# Fitting a nanobody to the helices of an Hpt domain

A methionine, with a flexible, oily side chain, sits among charged residues on the helical surface considered here. The target was an Hpt domain-containing protein from Roseibacillus ishigakijimensis, and the binder was a nanobody. All structures and effects on binding were computed, and none was measured.

Target: MTMDDLIDEDYLQSLGGREDEEIGLVLEDFLSGLPDSAHSLRQRLEAGERERVREEAHALKGSARMCGFAAIGNKAAELEEMAAGGQALPEGEQWSEDVVKLGEATQRALR

Starting nanobody: EVQLVESGGGVVQPGGSLRLSCVASRIYDGFDATAWYRQTPGNQRDWLATIMFRDLKFYADSVKGRFTVSRDNAKNTVYLQMNSLRPEDTALYYCRDMADSYWGQGTLVTVSS

Structure prediction before any mutation:
Amino acid sequence: MTMDDLIDEDYLQSLGGREDEEIGLVLEDFLSGLPDSAHSLRQRLEAGERERVREEAHALKGSARMCGFAAIGNKAAELEEMAAGGQALPEGEQWSEDVVKLGEATQRALR
Amino acid sequence: EVQLVESGGGVVQPGGSLRLSCVASRIYDGFDATAWYRQTPGNQRDWLATIMFRDLKFYADSVKGRFTVSRDNAKNTVYLQMNSLRPEDTALYYCRDMADSYWGQGTLVTVSS
Repeated sequence: MTMDDLIDEDYLQSLGGREDEEIGLVLEDFLSGLPDSAHSLRQRLEAGERERVREEAHALKGSARMCGFAAIGNKAAELEEMAAGGQALPEGEQWSEDVVKLGEATQRALR
Repeated sequence: EVQLVESGGGVVQPGGSLRLSCVASRIYDGFDATAWYRQTPGNQRDWLATIMFRDLKFYADSVKGRFTVSRDNAKNTVYLQMNSLRPEDTALYYCRDMADSYWGQGTLVTVSS
């Protein structure tokens, strides 16, 4: 997975660039909270709470995309679509681990 | 699917104020990531302000200090408070849901004497 797959640089430049102090704080705040969001979704997945999964995946998708974090946003979008479409939901532990790994890769790419 | 409706536009004198509203039709979740844009005829939409989770906010330089974005989760509504309006703020104003990249229909703001 390349930097372009993780981060939408053109989008971030349209907001003033990731070097902007306020933008950088927003990006770091999102990433610092990502493990908690992944944990919450893991619990919803393990409990079979399909509508809660859809709701939380939707929220994660929006927040990730506003930060320019394309891979995380797309991962959340896939989960939202599965939940909304009645498809079999992924295994919660694996899904949450994949999201945390994406967050770690994204943090490295920001440096 | 989220449907967004902007309101609160109108005609105001230079130096005046307006508050725009963006209401989501979905009743399950509030807005976690909402942005405001404006558009003049023949131009692309310009980003103005964003409100994110935890009420994190940031603004384009052209409106910083004059515009404030806020949210009322109980009403499923995001606001744009516009102060010290100038003739160049005349535009069609849109809110955007970043989760699905949906746009509202727009609300017109005209600043003229």

Numbering runs sequentially along each chain, with no antibody scheme. Each step made substitutions in the template, meaning the best design so far.

## 1. Y28F

Y28F removed a hydroxyl from CDR1. The starting nanobody had no reliable placement on the target, so Y28 had no known partners. The complex was predicted to form less readily. The variant could not be placed either, leaving no contacts to explain the drop.

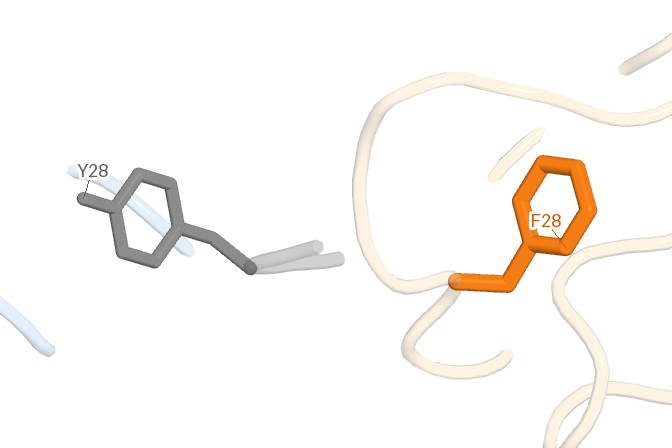
Y28F, with no target residue near enough to draw; close-ups show old side chains in gray, new ones in orange and target residues in blue. Throughout, dashed lines are the polar contacts of just the one model drawn; a bond that most other predictions lack is treated as absent in the text.

## 2. A33V, R54T and A99M

These substitutions enlarged alanines in CDR1 and CDR3 and removed a CDR2 charge, all at positions without assigned contacts. The predicted effect was unfavorable. The binding mode stayed unresolved, and the starting design remained the template.

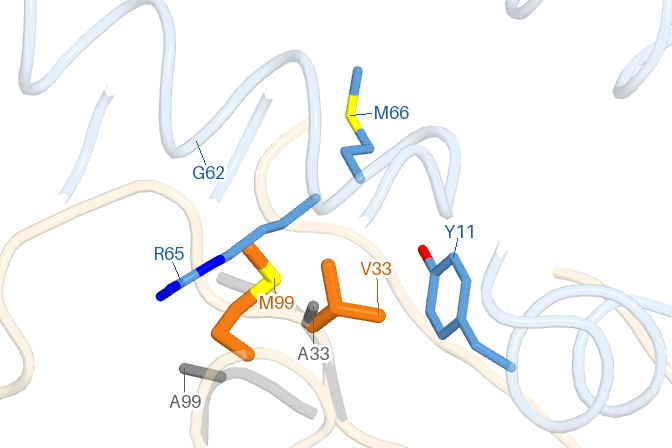
A99M and A33V near target Y11, G62, R65 and M66.

## 3. R54T, F58W and M98L

R54T now came with a larger ring in CDR2 and a branched side chain in CDR3, again without known partners. The modelled interface was worse than the template's. No convincing arrangement emerged to show why.

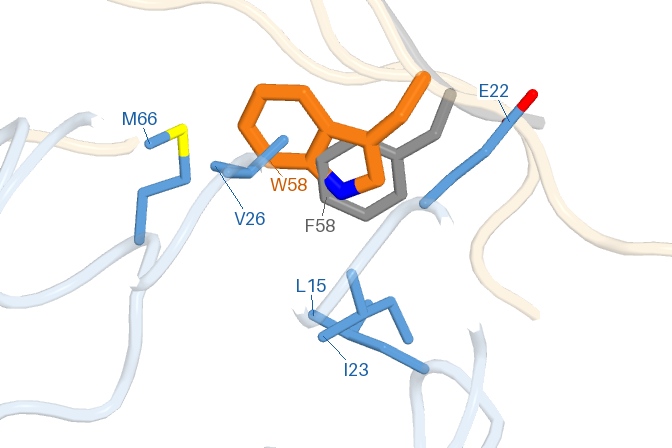
F58W near target L15, E22, I23, V26 and M66.

## 4. Y28F, A33P and F58L

Y28F returned alongside a CDR1 proline and a CDR2 leucine, still in the unplaced starting design. Binding was predicted to be better, and this became the template.

The nanobody now had a defined position: F28 lay against target H58, P33 against target G62 and M66, and L58 against target E22 and V26. Proline may have stiffened the loop, and leucine may have fitted better than a ring. Y28F had not helped alone, but no single substitution could be credited.

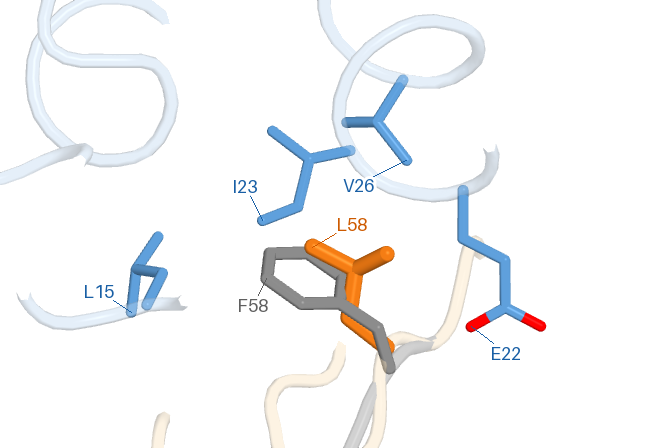
F58L near target L15, E22, I23 and V26.

## 5. D100E

D100E lengthened a CDR3 acid that formed a salt bridge with target K61 and lay near the like charge of target E80. The complex was expected to form less readily. Its placement became uncertain, perhaps because the extra methylene moved the carboxylate away from the lysine or toward the glutamate.

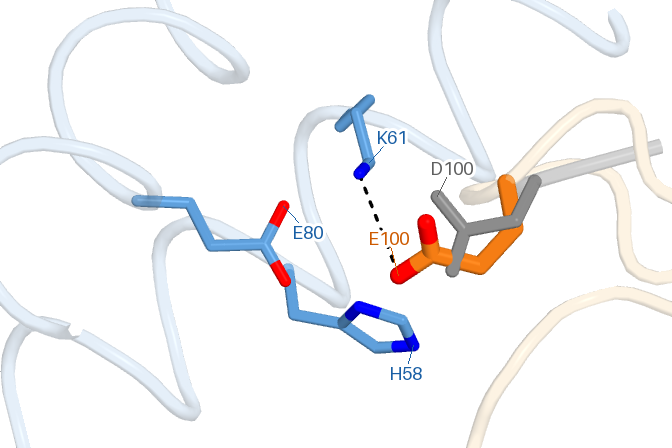
D100E near target H58, K61 and E80.

## 6. T50Y, R54L and D100P

In CDR2, T50 touched target M66 and R54 paired with target D29, while D100 in CDR3 paired with target K61. The predicted effect of replacing all three was strongly unfavorable. No reliable arrangement survived. Removing two salt bridges while adding a bulky ring offered several possible causes, which could not be separated.

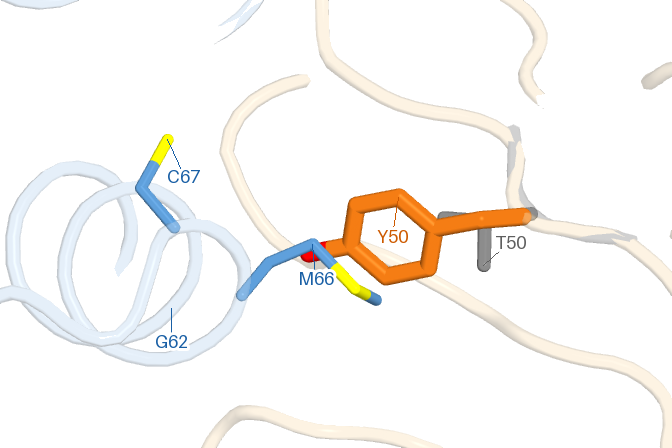
T50Y, overlaid on the template's pose, near target G62, M66 and C67.

## 7. A99N

A99N put a polar side chain on a CDR3 residue whose backbone hydrogen-bonded to target R65. The modelled interface was worse, and the nanobody lost its defined position. A backbone bond needs close approach, which the larger asparagine may have obstructed.

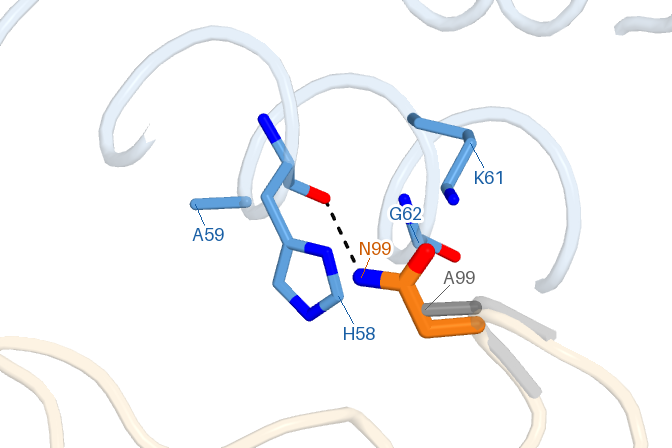
A99N near target H58, A59, K61 and G62.

## 8. R54K

R54K kept the positive charge that paired with target D29. Binding was predicted to be comparable, and the template was retained. K54 made no persistent contact, while binder L56 gained packing against target V26. The salt bridge therefore seemed dispensable, at least with lysine present.

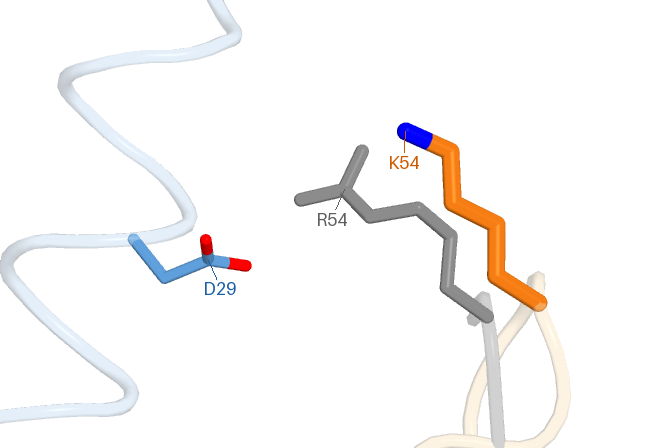
R54K near target D29.

## 9. D100W

D100W exchanged the acid paired with target K61 for a large aromatic ring. The complex was predicted to form far less readily and could no longer be placed reliably. Tryptophan removed the complementary charge and probably crowded the site. Together with D100E, this suggested that a short acid suited the position.

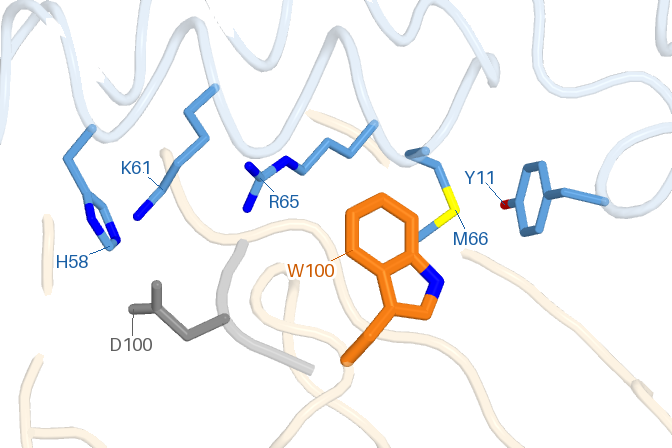
D100W, overlaid on the template's pose, near target Y11, H58, K61, R65 and M66.

## 10. P33G

P33G removed the CDR1 ring resting on target G62 and M66. The computed effect was roughly neutral, so proline stayed. G33 only grazed target M66, while binder L58 gained contact with target I23. Proline's rigidity was apparently not essential, and packing elsewhere may have compensated.

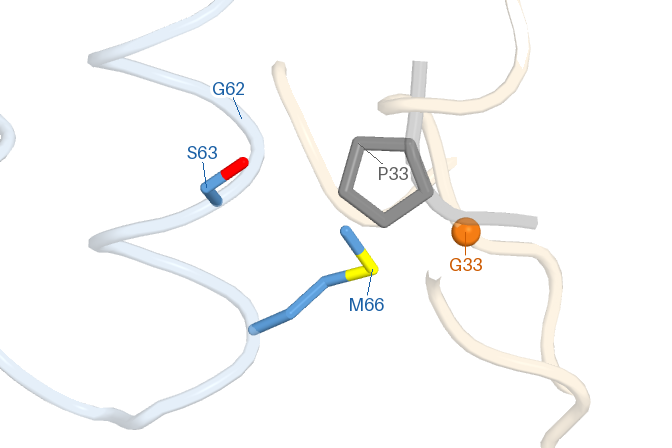
P33G near target G62, S63 and M66.

## 11. R54G

R54G removed the whole side chain that reached target D29. The predicted interface was worse, with no dependable placement. Since lysine had been tolerated without a steady salt bridge, the cost may have come from losing the general positive charge or from loosening CDR2.

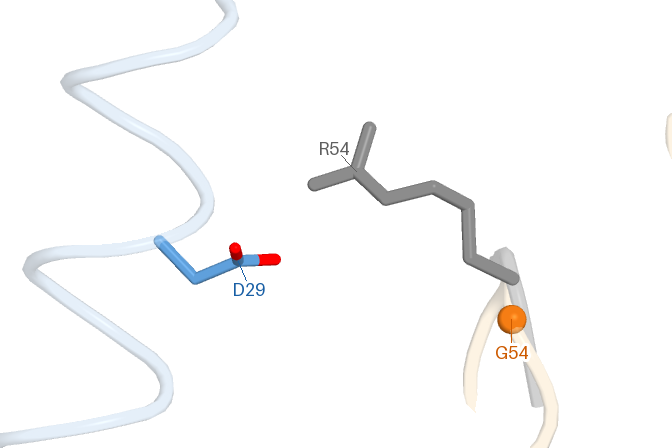
R54G near target D29.

## 12. F31W, L56R and A99E

F31 in CDR1 rested on target A59, L56 in CDR2 brushed target D29, and the A99 backbone bonded to target R65. With all three replaced, binding was expected to be poorer. The arrangement became uncertain, although the new charges looked complementary to nearby target residues. Added bulk was a possible cause, but no substitution could be singled out.

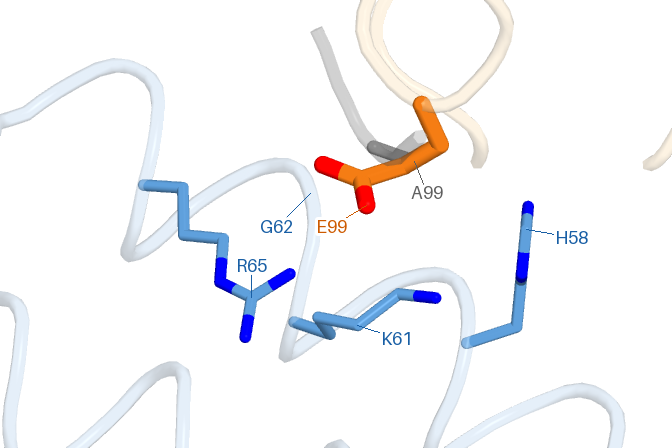
A99E near target H58, K61, G62 and R65.

## 13. M52V

M52V shortened and branched a CDR2 side chain that lay against target V26 and M66. The complex was predicted to form much less readily, and its defined geometry was lost. Valine branches right beside the backbone, which may have put rigid bulk where methionine could bend away.

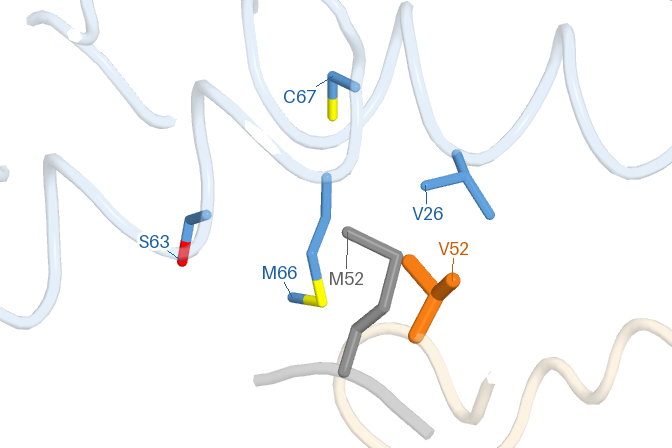
M52V near target V26, S63, M66 and C67.

## 14. L58N

L58N replaced the leucine touching target E22 and V26 with a polar residue of similar size. The predicted effect was unfavorable, and no clear binding mode remained. An amide is costly to strip of water and was probably a poor partner for the valine and the glutamate's hydrocarbon stem.

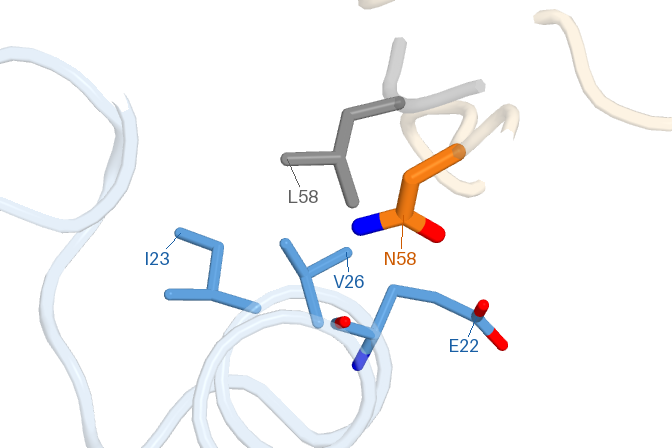
L58N near target E22, I23 and V26.

## 15. T50I

T50I exchanged a hydroxyl for an ethyl group on the CDR2 residue touching target M66. The modelled interface was far better, and the variant became the template. I50 kept that contact and also reached target L15. Isoleucine preserved threonine's branching while probably filling a hydrophobic gap between the two target residues.

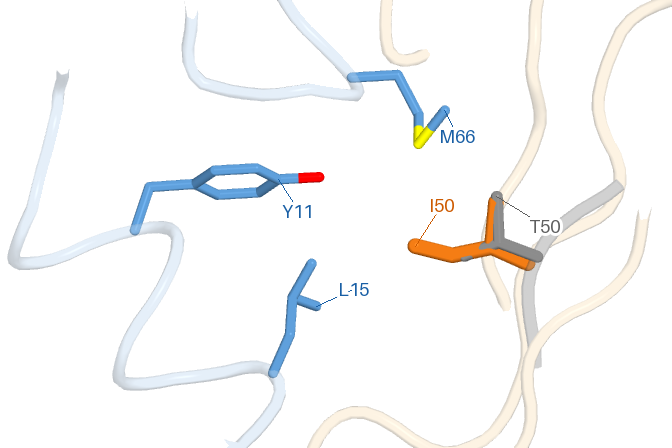
T50I near target Y11, L15 and M66.

## 16. M52A

M52A cut the side chain lying against target V26 and M66 down to a methyl group. Binding was predicted to be far better, and this substitution was carried forward too.

A52 still touched target M66 but no longer V26, and binder M98 lost its contact with target M66. Contacts alone therefore did not explain the gain. A small, unbranched residue may have let the surfaces settle closer, which would also fit valine's poor showing, although valine was tried before I50 was present.

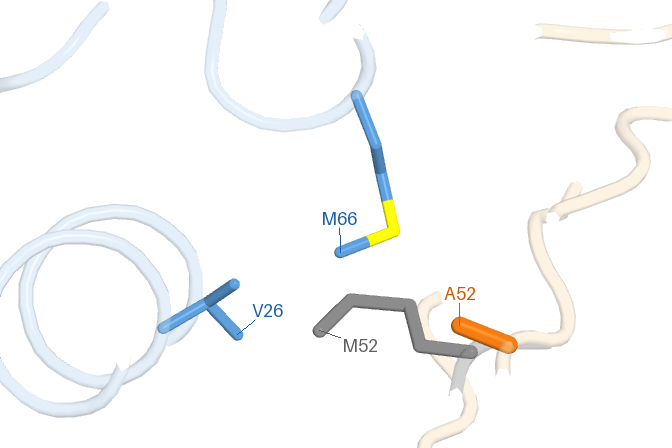
M52A near target V26 and M66.

## 17. R26T, P33V and A99F

R26 in CDR1 had no lasting target contact, P33 lay on target G62 and M66, and the A99 backbone bonded to target R65. With these substitutions, the complex was expected to form far less readily. It had no reliable geometry, and the template stood. Crowding at positions 33 or 99 was plausible, but neither change was tested alone.

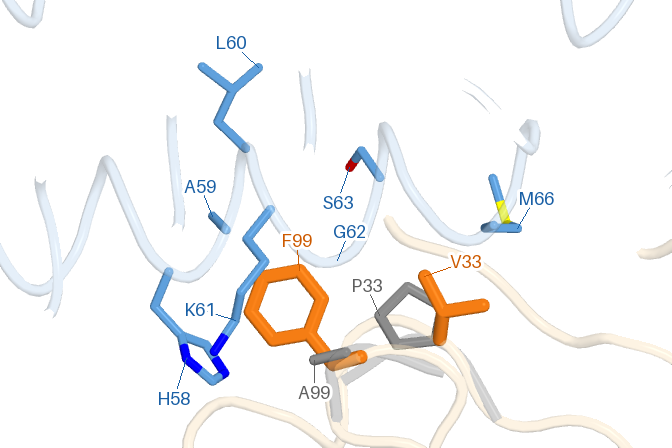
A99F and P33V, overlaid on the template's pose, near target H58, K61, G62, S63 and M66.

## What this target wants from a binder

The best design came from step 16 and carried Y28F, A33P, T50I, M52A and F58L. Its interface was confidently modelled, and its predicted binding was far better than the start's.

Final nanobody: EVQLVESGGGVVQPGGSLRLSCVASRIFDGFDPTAWYRQTPGNQRDWLAIIAFRDLKLYADSVKGRFTVSRDNAKNTVYLQMNSLRPEDTALYYCRDMADSYWGQGTLVTVSS

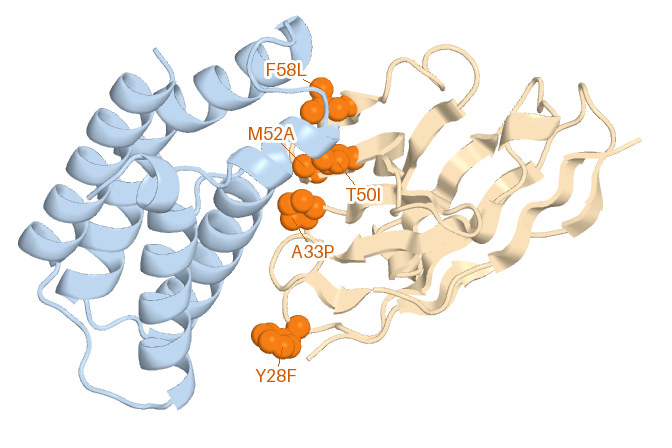
The final complex, with the target in pale blue, the binder in pale orange and side chains that differ from the start as orange spheres.

The predictions favored a closely fitted hydrophobic patch around target M66, formed by binder P33, I50, A52 and L56. Position 50 did best with a branched aliphatic side chain and position 52 with a very small one, while position 33 also tolerated glycine. Binder W47 and I50 covered target L15, L56 and L58 covered target V26, F53 met target S63, and M98 met target Y11.

Polar contacts surrounded this patch. Binder D100 paired with target K61 and R65, and the A99 backbone bonded to target R65. Binder R54 paired with target D29, binder D29 with target R54, and binder K64 with target E22, while binder D32 hydrogen-bonded to target H58. Several of these contacts were never tested by substitution.

The predictions favored keeping aspartate at binder position 100, alanine at 99, a long basic residue at 54 and leucine at 58. They argued against valine at 52, asparagine at 58, glycine at 54, a longer or aromatic residue at 100, and probably any added bulk at 99.